Changes to a minibinder for a single-stranded DNA-binding protein

The target is the single-stranded DNA-binding protein of Staphylococcus epidermidis.

Target sequence: MLNKIVIVGRMTKDAQIYEKEDNKIATFCVATERNYKDDNNEISTDYLLCKAFGKTATNIEKYTSQGTLVGITGQMRSRKYEKEGQTHFVTELYVETIKFMSPKNKNNETPSDNQFENNTYQPDDLEIIHI

Starting binder sequence: GVTLQDAYDGLTLFFNFMERLKEGIPLAVADAMQDMLDFLERKMGGRLPPALRRRLKRQIRRLRRNRGRVSPKQKKAAFDVMFDAFMALKKAAD

Structure prediction before any mutation:
Amino acid sequence: MLNKIVIVGRMTKDAQIYEKEDNKIATFCVATERNYKDDNNEISTDYLLCKAFGKTATNIEKYTSQGTLVGITGQMRSRKYEKEGQTHFVTELYVETIKFMSPKNKNNETPSDNQFENNTYQPDDLEIIHI
Amino acid sequence: GVTLQDAYDGLTLFFNFMERLKEGIPLAVADAMQDMLDFLERKMGGRLPPALRRRLKRQIRRLRRNRGRVSPKQKKAAFDVMFDAFMALKKAAD
Repeated sequence: MLNKIVIVGRMTKDAQIYEKEDNKIATFCVATERNYKDDNNEISTDYLLCKAFGKTATNIEKYTSQGTLVGITGQMRSRKYEKEGQTHFVTELYVETIKFMSPKNKNNETPSDNQFENNTYQPDDLEIIHI
Repeated sequence: GVTLQDAYDGLTLFFNFMERLKEGIPLAVADAMQDMLDFLERKMGGRLPPALRRRLKRQIRRLRRNRGRVSPKQKKAAFDVMFDAFMALKKAAD
């Protein structure tokens, strides 16, 4: 069946990296704006939760930071989780390819030394759609 | 064999586990780890390293006996095993 997504957008924060030895998993959020203004003259932003592993995750850590413009292809996958007796559904983009379309932020040439504080840092709550 | 789609399914299980680990309820974490073990047994069969199977079973058993919250030390141990489980699946996916 067909399941392919292509987006261009900006990283909302630096990617969170889960790593052990030379292996990496990345999680991050991309903000993509719609091409038009609504009736209130405002542009809506869509926030897409993205996951990557392997070489792709390594390259995301190396070449991106908050605000980096990226082009992404991949597939959408849903998952559910339970919180406080409620089932929540999350839909995420699993990255197949990525193109780095702007430079990494100045002054962010390497990951920060936050590993001591943030090695298991969780993504933003944008994974959770509250209704 | 183990496919790229299997690796994506494994990543889904890994992040479901991470949500349960964040919550810190031992039985919920154990159930998420069991889901990964069951998946690995179906997809890898005899290619699943026996040591990894034993590590998974041990952590699941410890969590199921835990009557409180998951401690930071236990979170680290569970994370390490689940990370290794996902990487074993990824390697098998060629």

Every structure and binding effect described here is predicted by computation, not measured.

1. Q: What do Phe15Asn and Asp80Gln do to the starting binder, the first baseline? A: Predicted affinity is far lower, and neither change is kept. In the baseline, Phe15 on helix 1 rests against target Tyr18, Ile25, Thr27 and Lys51, while binder Asp80 on helix 4 only grazes target Lys20. The variant cannot be placed reliably on the target. Trading a well-packed ring for a small polar amide is the likelier cause, though the changes are not tested separately.

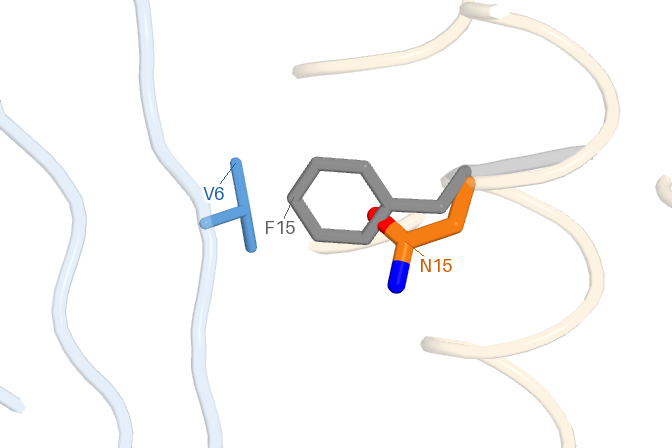
Phe15Asn with the old binder overlaid on the new pose, showing the old side chain in gray, the new one in orange and target Val6 in blue. The close-ups each come from a single predicted structure, whose polar contacts are dashed; only those that persist from model to model count as bonds in the text.

2. Q: How does the binder fare with Phe15Gly and Lys90Glu? A: The calculation strongly disfavors the pair, so the baseline stands. No dependable binding mode emerges. Glycine removes the Phe15 ring and may loosen helix 1, while glutamate reverses the charge of a helix 4 residue that lies against target Phe53. Either could contribute.

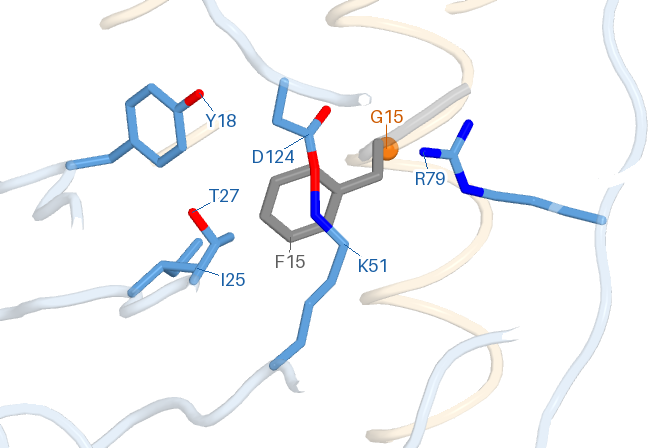
Phe15Gly, shown with target Tyr18, Ile25, Thr27, Lys51 and Arg79.

3. Q: What follows from Gln5Asn and Tyr8Phe, both on helix 1? A: Predicted affinity is higher, and this variant becomes the baseline. Binder Gln5 hydrogen-bonds to target Arg77, and the shorter Asn5 bonds to target Gln75 as well. Binder Phe8 retains the tyrosine's packing against target Phe53, Gln75, Arg77 and Tyr94 and adds Glu96. The gain may come from the new hydrogen bond, the ring's fit or both.

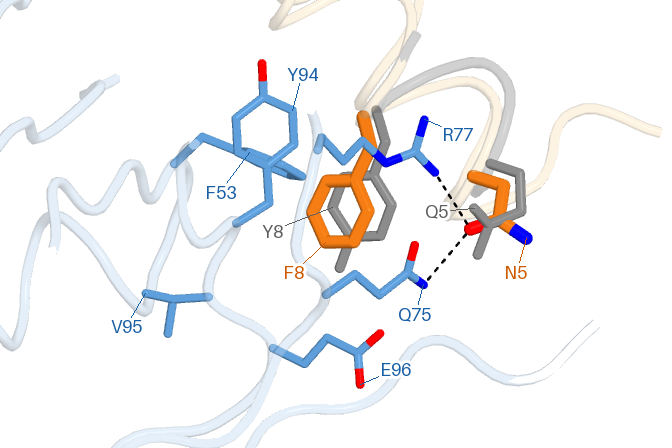
Tyr8Phe and Gln5Asn, shown with target Phe53, Gln75, Arg77, Tyr94 and Glu96.

4. Q: What is the effect of Glu19Phe with Phe83Asn? A: It is predicted to be severely damaging, and both changes are dropped. In the baseline, Glu19 on helix 1 forms a salt bridge with target Arg79, and Phe83 on helix 4 nestles among target Tyr18, Glu19, Lys20, Asn23 and Ile25. Removing both a charge pair and a broadly packed ring plausibly explains why the variant has no reliable placement.

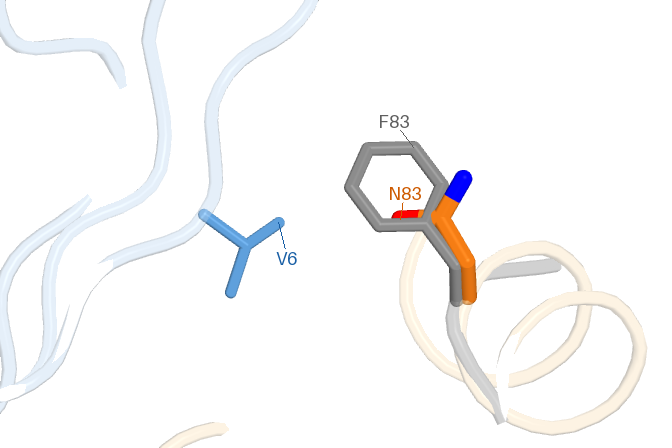
Phe83Asn and target Val6, with the old binder overlaid on the new pose.

5. Q: How do Asn16Asp and Phe79Ala compare with the baseline? A: They are disfavored by the calculation and are not kept. On helix 1, Asp16 replaces a hydrogen bond to target Arg79 with a salt bridge. On helix 4, Ala79 gives up the ring's packing against target Tyr18 and merely brushes the target's C-terminal tail. Binder Met18 also loses that tyrosine. Uncovering it may outweigh the salt bridge and other new contacts, such as binder Leu21 against target Ile128.

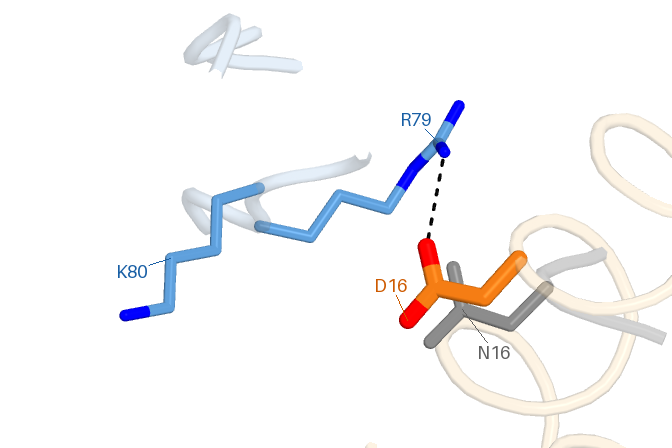
Asn16Asp, shown with target Arg79 and Lys80.

6. Q: What happens with Asp80Val and Phe83Tyr? A: Predicted affinity is much lower, leaving the baseline in place. Binder Asp80 lies against target Lys20 in the baseline, as does binder Phe83, but the variant's contacts are too uncertain to read. The tyrosine hydroxyl may not fit the ring's snug site, or valine, which is uncharged and a poor helix former, may be responsible.

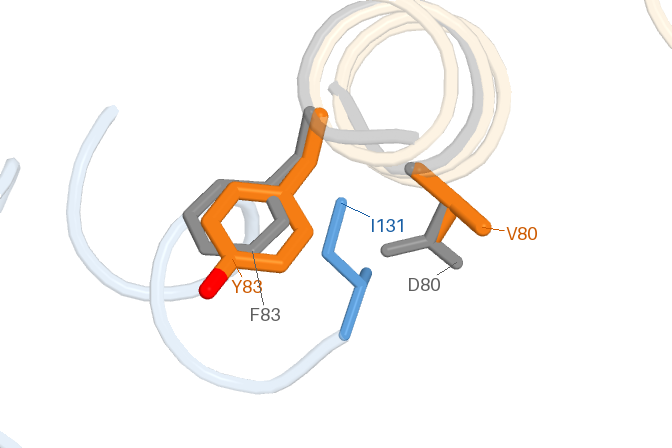
Phe83Tyr, Asp80Val and target Ile131, with the old binder overlaid on the new pose.

7. Q: How does the calculation treat Glu19Val with Asp80His? A: It strongly disfavors them, and neither is carried forward. The changes remove the binder's acidic partner for target Arg79 and an acid beside target Lys20, and no trustworthy complex results. A poorer charge match is a reasonable inference, but the cost cannot be assigned to either position.

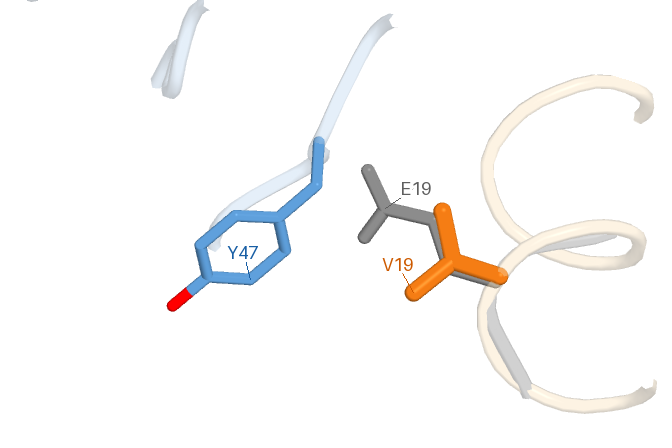
Glu19Val and target Tyr47, with the old binder overlaid on the new pose.

8. Q: What comes of combining Phe8Tyr, Leu27Arg and Met87Phe? A: The combination is predicted to be advantageous and becomes the baseline. Binder Tyr8 stops packing against target Gln75 but hydrogen-bonds to the backbone of target Val95. On helix 4, Phe87 covers target Asn23, Lys24 and Ile25 as methionine does, perhaps more snugly with its rigid ring. Position 27 on helix 2 makes no lasting target contact before or after. No single change can take the credit.

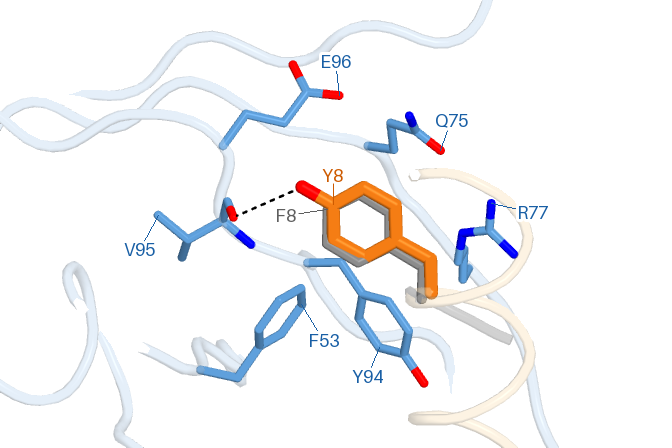
Phe8Tyr, shown with target Phe53, Gln75, Arg77, Tyr94, Val95 and Glu96.

9. Q: What do Phe15Trp and Asn16Asp do together? A: They lower predicted affinity and are discarded. Binder Trp15 keeps the contacts with target Tyr18, Ile25, Lys51 and Arg79 and adds Thr27, while binder position 16 only skims the target in either form. Binder Tyr8 loses its hydrogen bond to target Val95, so the bulkier ring may be shifting helix 1.

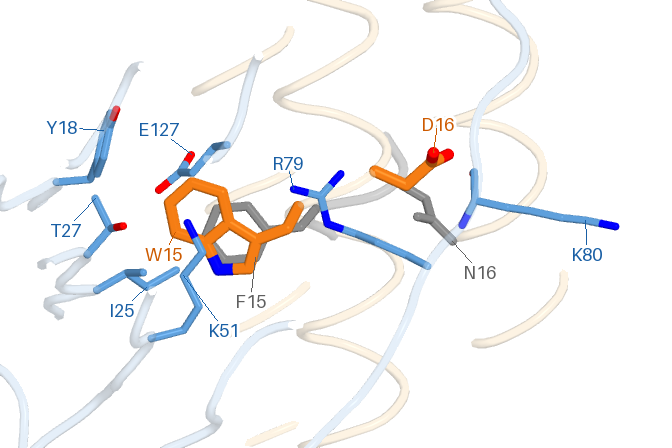
Phe15Trp and Asn16Asp, shown with target Tyr18, Ile25, Thr27, Lys51, Arg79 and Lys80.

10. Q: How does a variant with Lys22Leu and Phe83Gln fare? A: The pair is predicted to be highly damaging, so the baseline holds. Binder Lys22 sits in a loop with no persistent target contact, whereas Phe83 packs across the target's strands from Tyr18 to Ile25. Replacing that ring with a flexible polar side chain probably explains why no convincing complex is found.

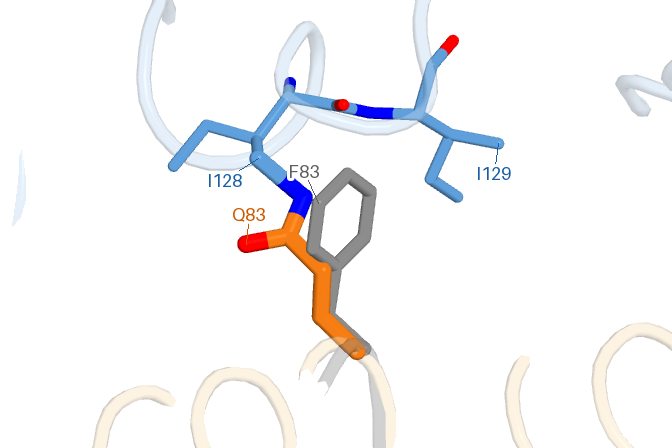
Phe83Gln and target Ile128 and Ile129, with the old binder overlaid on the new pose.

11. Q: What is the result of Ala7Val with Tyr8Phe? A: The calculation favors this variant, which becomes the baseline. On helix 1, Val7 packs against target Phe53, which alanine scarcely reaches. Binder Phe8 gives up the bond to target Val95 and regains contact with target Gln75. Swaps in both directions at position 8 have now accompanied gains, suggesting that the hydroxyl is dispensable and that valine may be helping here.

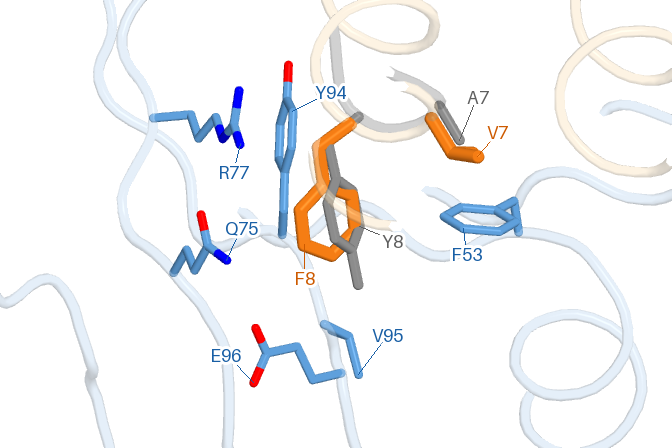
Tyr8Phe and Ala7Val, shown with target Phe53, Gln75, Arg77, Tyr94, Val95 and Glu96.

12. Q: What do Phe15Gly and Lys90Glu do on this baseline? A: Predicted affinity is lower, and the changes are again dropped. The decline is milder than in variant 2, and the complex can now be modelled. Binder Gly15 makes a backbone hydrogen bond to target Arg79, but the ring's packing is gone, and binder Leu11 loses target Ile25. Binder Glu90 still lies against target Phe53, which points to the missing ring as the likelier cost.

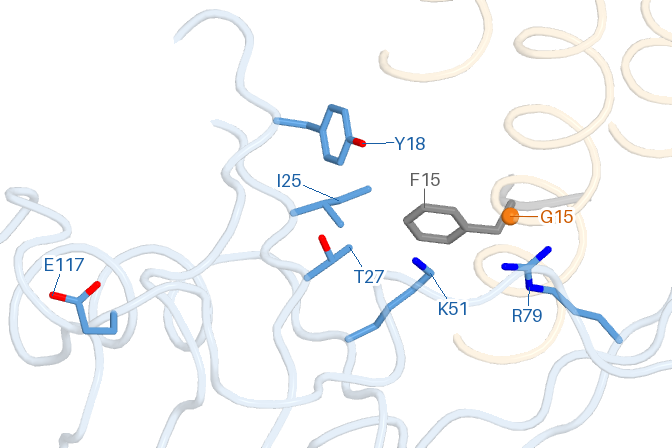
Phe15Gly, shown with target Tyr18, Ile25, Thr27, Lys51 and Arg79.

13. Q: How do Lys22Pro and Asp80Ser affect the design? A: They are slightly favored by the calculation, and both enter the baseline. Binder Ser80 hydrogen-bonds to target Lys20, where aspartate simply rests against it. Binder Pro22, like the lysine, has no stable target contact but may stiffen its loop. Binder Asn16 also gains a hydrogen bond to target Arg79, so the small benefit has several possible sources.

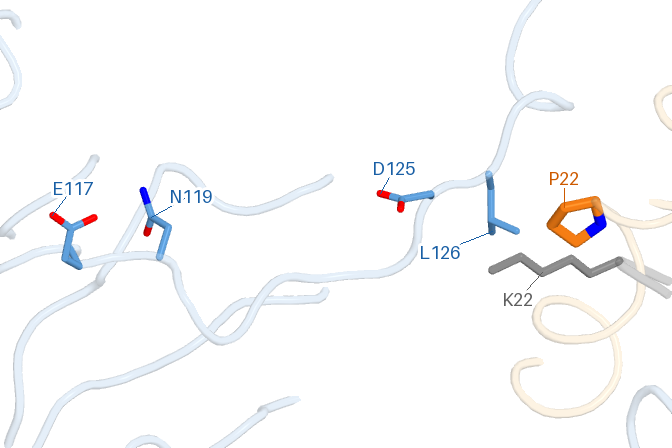
Lys22Pro, shown with target Glu117, Asn119, Asp125 and Leu126.

14. Q: What happens with Asn5Gln and Glu19Asp? A: They are predicted to be tolerated, with essentially no difference, and the baseline is retained. Binder Gln5 bonds to target Arg77 but no longer to Gln75. The shorter binder Asp19 preserves the salt bridge to target Arg79 and the packing against target Tyr81. Keeping the amide and the acid appears to matter more than their exact lengths.

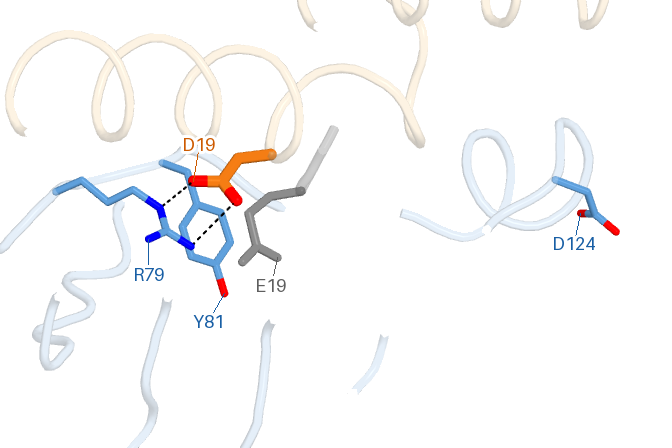
Glu19Asp, shown with target Arg79, Tyr81 and Asp124.

15. Q: What is the effect of Phe15Trp, Arg20Asn and Lys76Glu? A: The set is predicted to be damaging and is not adopted. Binder Trp15 adds contacts with target Thr27 and Arg79, but binder Asn5 loses its bond to target Gln75 and binder Leu11 loses target Ile25. Asn20 on helix 1, like the arginine, only grazes the target, and Glu76 on helix 4 just begins to reach it. As in variant 9, tryptophan may disturb the seating of helix 1, although it is never tested alone.

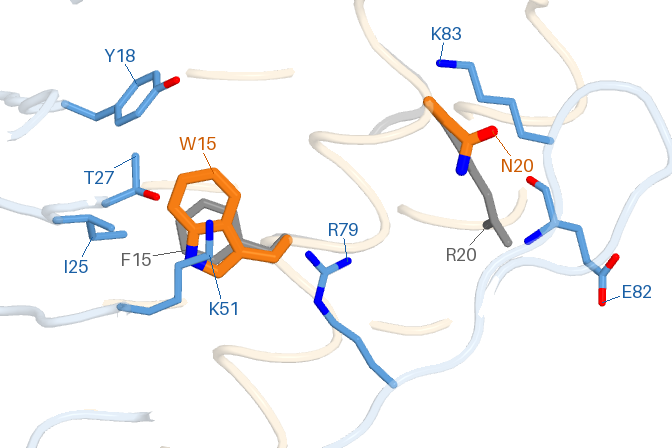
Phe15Trp and Arg20Asn, shown with target Tyr18, Ile25, Thr27, Lys51, Arg79, Glu82 and Lys83.

The best design overall is variant 13, with a confidently modelled interface and far higher predicted affinity than the start. It carries Gln5Asn, Ala7Val, Tyr8Phe, Lys22Pro, Leu27Arg, Asp80Ser and Met87Phe.

Final binder sequence: GVTLNDVFDGLTLFFNFMERLPEGIPRAVADAMQDMLDFLERKMGGRLPPALRRRLKRQIRRLRRNRGRVSPKQKKAAFSVMFDAFFALKKAAD

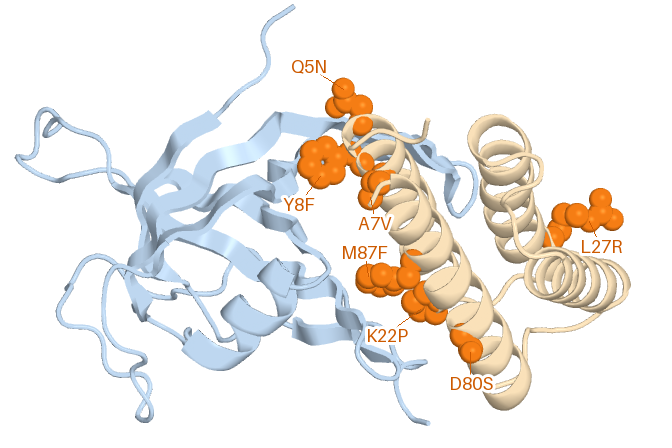
The final complex, with the target in pale blue, the binder in pale orange and side chains that differ from the start as orange spheres.

The predictions favor a binder whose helices 1 and 4 lay nonpolar side chains across the target's strands. Binder Phe15 and Phe83 appear central, covering target Tyr18 and Ile25 with support from binder Phe79 and Phe87. Near target Phe53, the favored designs have an aromatic ring at position 8, either Phe or Tyr, and the best adds valine at 7.

Around this core, the predictions favor polar partners for the target's basic residues: an amide at binder position 5 for Arg77, an acid at 19 for Arg79 and, tentatively, serine at 80 for Lys20. Binder Asp9 and Asp84, never varied, form salt bridges with target Arg77 and Lys20, respectively.

The changes to avoid, with the caution that each comes alongside others, are shrinking or enlarging Phe15, making position 83 more polar, cutting Phe79 to alanine and replacing the acid at 19 with a nonpolar residue.